Designing a minibinder against UPF0250 protein COSY_0496

The target is UPF0250 protein COSY_0496 from Vesicomyosocius okutanii subsp. Calyptogena okutanii.

Target sequence: MITVNSTSETLFNFPCDYSIKIFGKNCEKFQNTICTIVERHTHKLNPNKITKKHSSKGNYVSFSIRIIANSRIQLDSINQDLKNCNLVSYVL

Starting binder sequence: SSSELAALAELAVAQAKVLRTEFDEDEVEELLKAIKKMLEAFLKIVEDVGDEAGVRRVREQLRELD

Computed backbone of the complex, before any changes:
Amino acid sequence: MITVNSTSETLFNFPCDYSIKIFGKNCEKFQNTICTIVERHTHKLNPNKITKKHSSKGNYVSFSIRIIANSRIQLDSINQDLKNCNLVSYVL
Amino acid sequence: SSSELAALAELAVAQAKVLRTEFDEDEVEELLKAIKKMLEAFLKIVEDVGDEAGVRRVREQLRELD
Repeated sequence: MITVNSTSETLFNFPCDYSIKIFGKNCEKFQNTICTIVERHTHKLNPNKITKKHSSKGNYVSFSIRIIANSRIQLDSINQDLKNCNLVSYVL
Repeated sequence: SSSELAALAELAVAQAKVLRTEFDEDEVEELLKAIKKMLEAFLKIVEDVGDEAGVRRVREQLRELD
């Protein structure tokens, strides 16, 4: 079961820049899978807006994906779809 | 149920501890803060229902995050 990050009580001024941080297991399909999920709810992602970091032992990866968020419903939908992905450990 | 919240706390911390050993501290800092806030919310719920075993389990997991 993937733990959901705590969405802050912070009010958003949409549209806004939002950075999604995702932790998961290191596998070849991981990046394509999470990018497909995010792009379902937003614009096509620019590779320059994606930062990947491998864990020291190589078993895990973290991604930071910058998007332009247009609504709270959009962010919640992205979060829910990522949490339903079994490759994902955490989403911030 | 309160026993489910305690089990979720234990799972979340076990996964977080693995990530803490795999990434630099700054990489996981935001994640650990979010998990701590979640566990604090769980603790209030289990305290309110009077589940003493659940309280001990969640408190132990909060200590594991420190």

All structures and binding effects here are computed, not measured.

1. Which direction does predicted binding move with A16Y/L19Y/F23E? Result: Downward, so the starting design remains the parent, the best design so far. In its first helix, L19 rests against target F23, Y60 and Y90, while binder F23 lies across target F23, S55, Y60, V61 and S62. The variant cannot be placed reliably. Putting a charge into this aromatic patch is probably costly, though the new tyrosines may also crowd it.

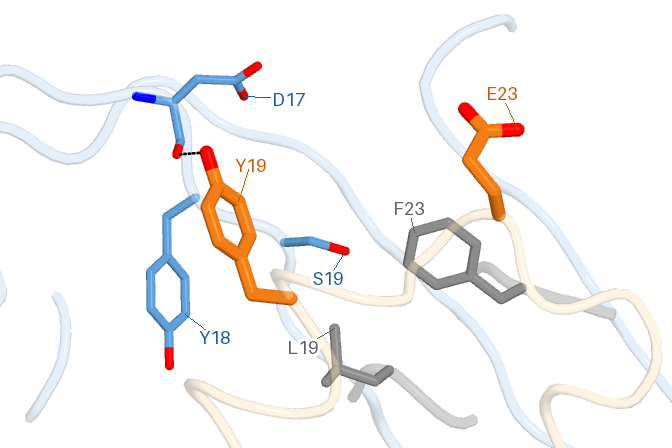
Binder edits F23E/L19Y with target D17, Y18 and S19, the old binder overlaid on the new pose; old side chains are gray, new ones orange and target residues blue. In every panel, a dashed line is a polar contact in that particular model; only those that persist from model to model count as bonds in the text.

2. What is the expected binding outcome of D24G/K33R/A34E relative to the parent? Result: Likely improved, and all three edits carry forward. In the binder's second helix, A34 only grazes the target, whereas the longer E34 hydrogen-bonds to target Y90. The loop edit D24G gives up a salt bridge to target K53, and binder position 33 makes no lasting contact. The new hydrogen bond plausibly helps, but its effect is not isolated.

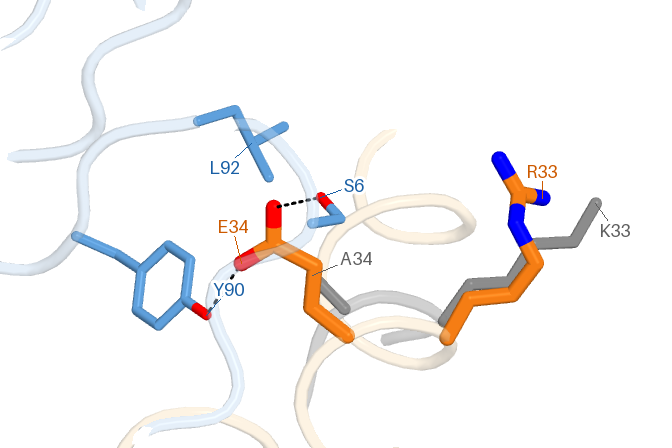
Binder edits A34E/K33R with target S6, Y90 and L92.

3. Does E34N/I35P/K37E compromise predicted recognition of the target? Result: Yes, severely, and the parent stays. These second-helix edits replace a hydrogen-bond partner of target Y90 (E34), a side chain packed against that ring (I35) and a salt-bridge partner of target E9 (K37). No dependable complex emerges. Proline lacks the backbone hydrogen a helix needs and may add distortion to these losses.

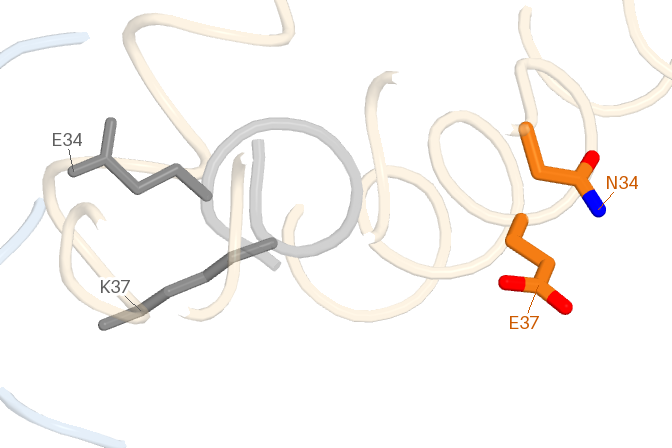
Binder edits E34N/K37E, with the old binder overlaid on the new pose.

4. Which way does modelled binding move with Q15I/E34S/A53D? Result: Sharply downward, so the edits are dropped. The parent's Q15 hydrogen-bonds to the backbone of target S89, and its E34 to target Y90; A53, in its third helix, has no steady partner. Isoleucine's side chain cannot hydrogen-bond, and serine may be too short to reach. With the variant's placement uncertain, the contacts cannot identify the cause.

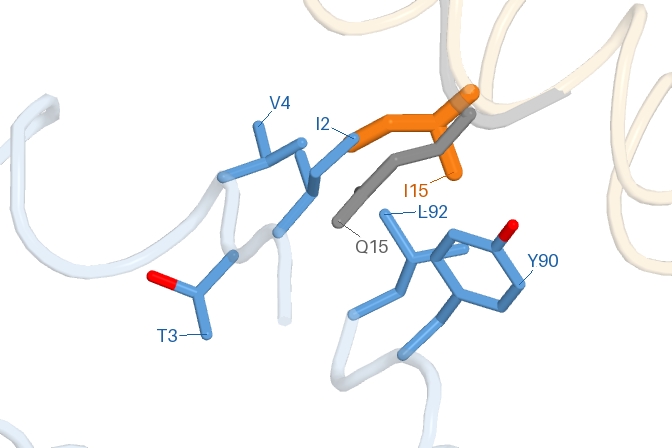
Binder edit Q15I with target I2, T3, V4, Y90 and L92, the old binder overlaid on the new pose.

5. How is A12N/V18I/K36R expected to bind relative to the parent? Result: Likely better, and it becomes the parent. In the first helix, I18 keeps valine's contact with target Y60 while offering more nonpolar surface, and N12 brushes target Y90. Binder position 36 stays out of the interface, while binder F23 gains contact with target H54. Snugger packing along this strand may explain the gain.

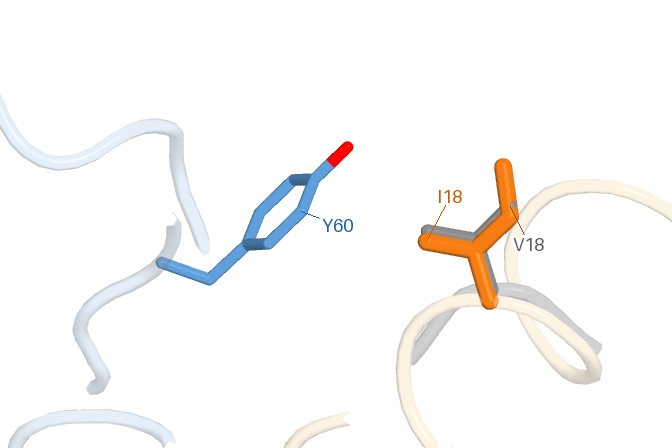
Binder edit V18I with target Y60.

6. Is A7E/N12A/I18V predicted to compromise recognition? Result: Yes, and the parent is kept. Binder V18 still meets target Y60, but binder F23 loses target H54, and E7 finds no partner. New first-helix contacts with target M1 and I2 apparently do not compensate. Two edits from round 5 are reversed here, suggesting that binder N12, I18 or both help, although A7E could also hurt.

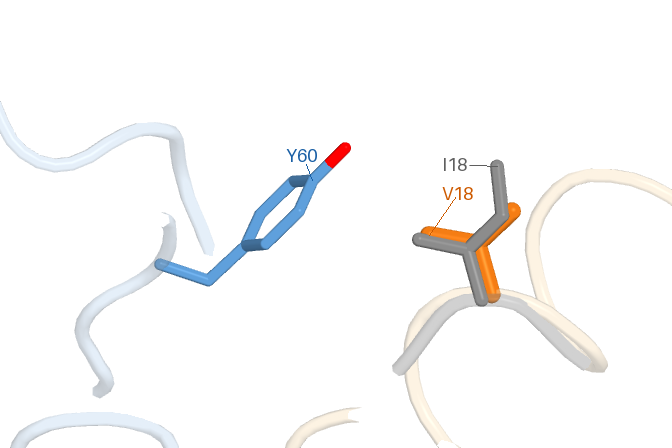
Binder edit I18V with target Y60.

7. Which direction does computed binding take with L8M/E22W/V28M? Result: Steeply downward, leaving the parent in place. Late in the parent's first helix, E22 hydrogen-bonds to target S55, lies against target Y60 and pairs backbone to backbone with target S56. Binder V28 touches target F23, while L8 has no stable contact. The variant has no trustworthy pose, perhaps because tryptophan is too bulky for glutamate's polar niche.

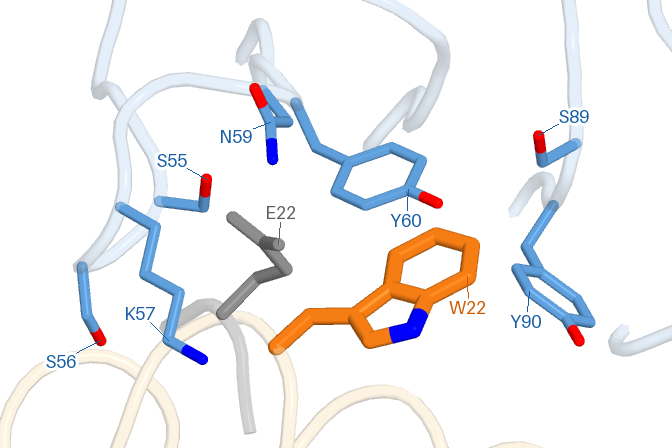
Binder edit E22W with target S55, S56, K57, N59 and Y60.

8. What binding outcome is expected from L5V/E22W/L31F? Result: Likely greatly impaired, and nothing carries forward. Binder L5 makes no regular contact, but L31, in the second helix, nestles among target F23, Y90 and L92, where a rigid ring may fit poorly. Again the complex is unresolved. Sharing E22W with round 7 strengthens the suspicion against that edit without isolating it.

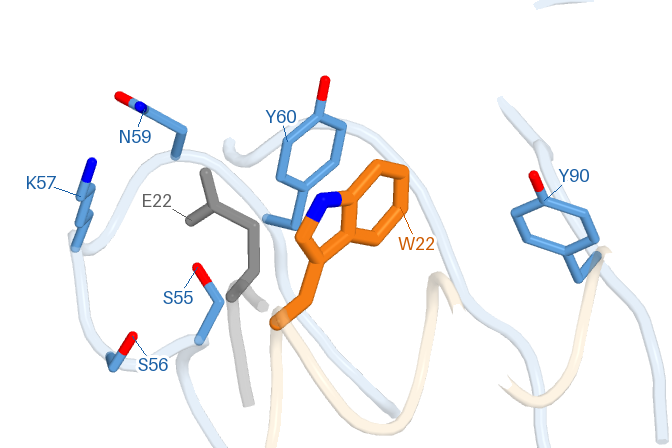
Binder edit E22W with target S55, S56, K57, N59, Y60 and Y90.

9. Does L5W/E34R/M38I compromise modelled recognition? Result: Yes, so the parent stands. Binder R34 still touches target L92 but trades glutamate's hydrogen bond to target Y90 for one to the backbone of target V4. Binder I38 gains contact with that valine, and W5 skims target I2. These contacts near the target's N-terminus seem a poor exchange for the bond to Y90.

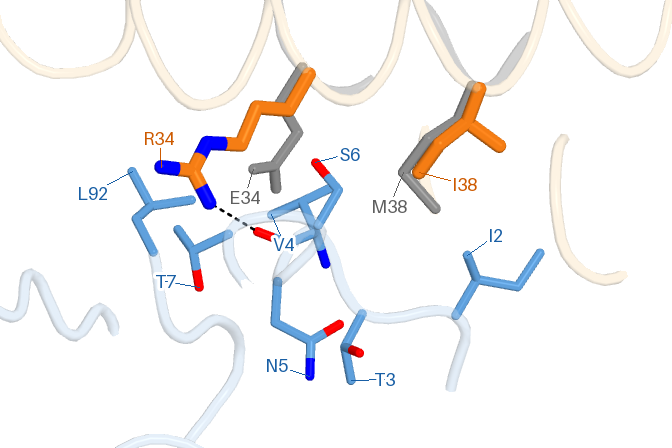
Binder edits E34R/M38I with target I2 through T7 and L92.

10. Where does predicted binding go with L8K/L31F/A41Y? Result: Far downward, and the edits are discarded. Of the three parent residues, only L31 consistently touches the target, and the variant finds no convincing placement. L31F also appears in round 8, suggesting that phenylalanine crowds target F23, Y90 and L92, although the accompanying edits could disturb the binder's fold.

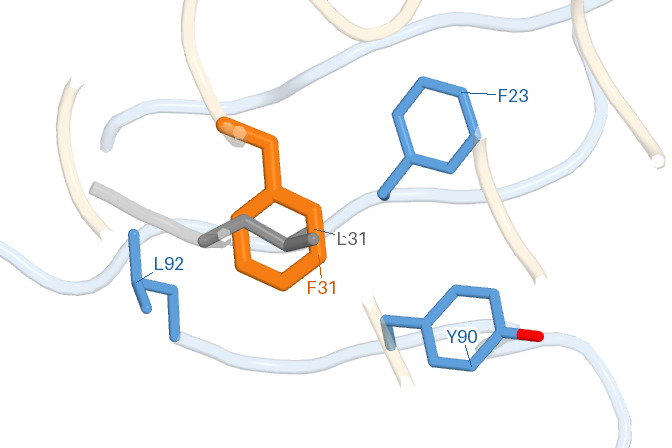
Binder edit L31F with target F23, Y90 and L92.

11. What is the expected binding outcome of Q15I/T21D/L31M? Result: Likely greatly improved, making this the parent. Binder I15 gives up glutamine's hydrogen bond but packs against target Y90 as well as S89. Binder M31 keeps target Y90 and L92 while releasing target F23. Binder D21, like threonine, only grazes target S56, and neighbouring E22 gains target K57. Nonpolar, adaptable packing around target Y90 may underlie the gain. Q15I also appears in round 4, so its context evidently matters.

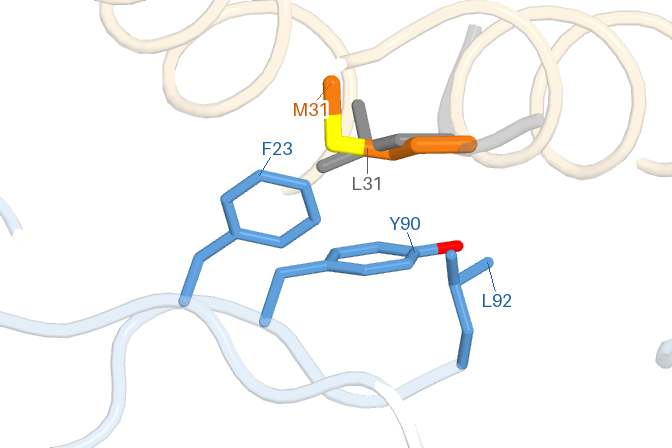
Binder edit L31M with target F23, Y90 and L92.

12. Is D26E/M31A/E34H expected to compromise recognition? Result: Yes, badly, and the parent is retained. Binder A31 still reaches target Y90 and L92, but with much less side chain to bury. Binder H34 hydrogen-bonds to target N5, replacing glutamate's bonds to target S6 and Y90, while position 26 remains unengaged. Binder L19 also loses target Y60, and binder F23 loses target H54, suggesting a shift across the interface.

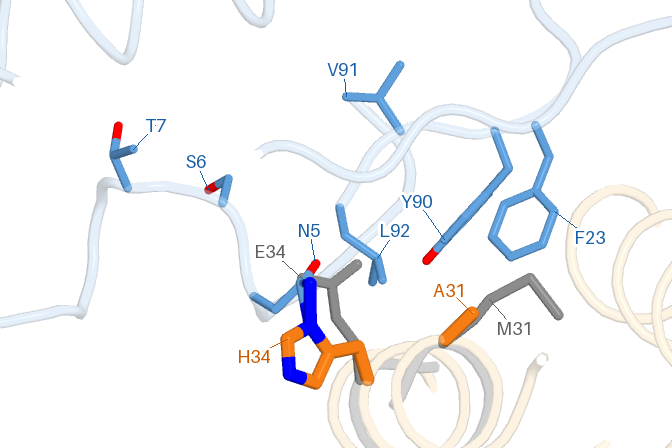
Binder edits E34H/M31A with target N5, S6, F23, Y90 and L92.

13. Which way does predicted binding move with N12Y/D21T/I35M? Result: Strongly downward, so the parent holds. Binder N12 and D21 only brush target Y90 and S56, respectively, whereas I35 sits against target Y90. Tyrosine or methionine might upset the fit around that ring, but without a reliable model of the variant this remains conjecture.

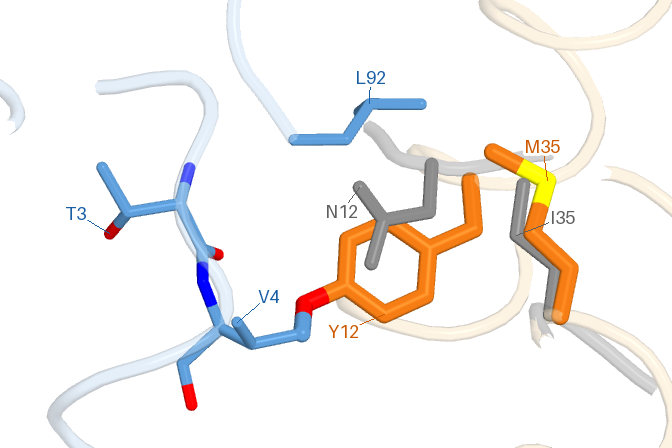
Binder edits N12Y/I35M with target T3, V4 and L92, the old binder overlaid on the new pose.

14. How is M31L/E34P/K44P expected to bind relative to the parent? Result: Likely far worse, and it is set aside. No well-defined complex is predicted. Leucine at binder position 31 is tolerated in earlier parents, so the two prolines in the second helix are likelier causes. Both could break the helix, even though K44 has no steady target contact, and E34P also removes the carboxylate that bonds to target S6 and Y90.

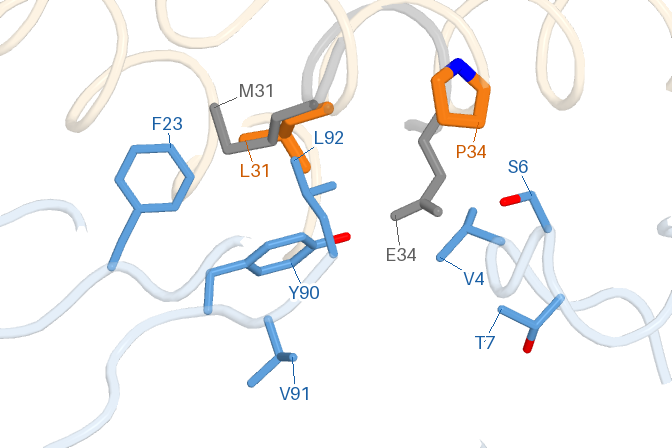
Binder edits E34P/M31L with target S6, F23, Y90 and L92.

The best design overall comes from round 11 and carries A12N/Q15I/V18I/T21D/D24G/L31M/K33R/A34E/K36R. It is predicted to bind far better than the start, with a confidently modelled interface.

Final binder sequence: SSSELAALAELNVAIAKILRDEFGEDEVEEMLREIRKMLEAFLKIVEDVGDEAGVRRVREQLRELD

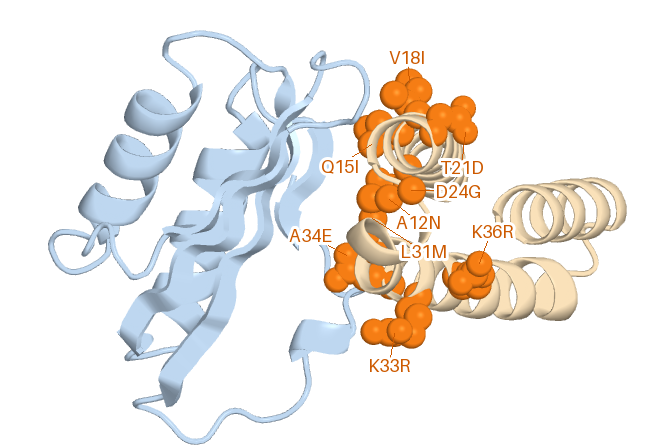
The whole final complex, with the target pale blue, the binder pale orange and side chains that differ from the start as orange spheres.

The predictions favor two intact helices laying nonpolar side chains over the target's strands. On the first, binder I15 covers target S89 and Y90, aliphatic I18 and L19 meet target Y60, and aromatic F23 spans target F23 and the strands around H54 and Y60. On the second, binder V28 meets target F23, I35 meets target Y90, and position 31 suits methionine or leucine against target Y90 and L92.

Binder glutamates supply the polar anchors: E22 to target S55 and N59, E27 to target K21, K53 and S62, and E34 to target S6 and Y90. E27 is never edited, so its role rests on the modelled structure alone.

Because the edits come in groups, the cautions are inferences. The predictions disfavor prolines in the binder's second helix, charge at position 23, tryptophan at 22, phenylalanine or alanine at 31, and trading the hydrogen bond from E34 to target Y90 for contacts near the target's N-terminus.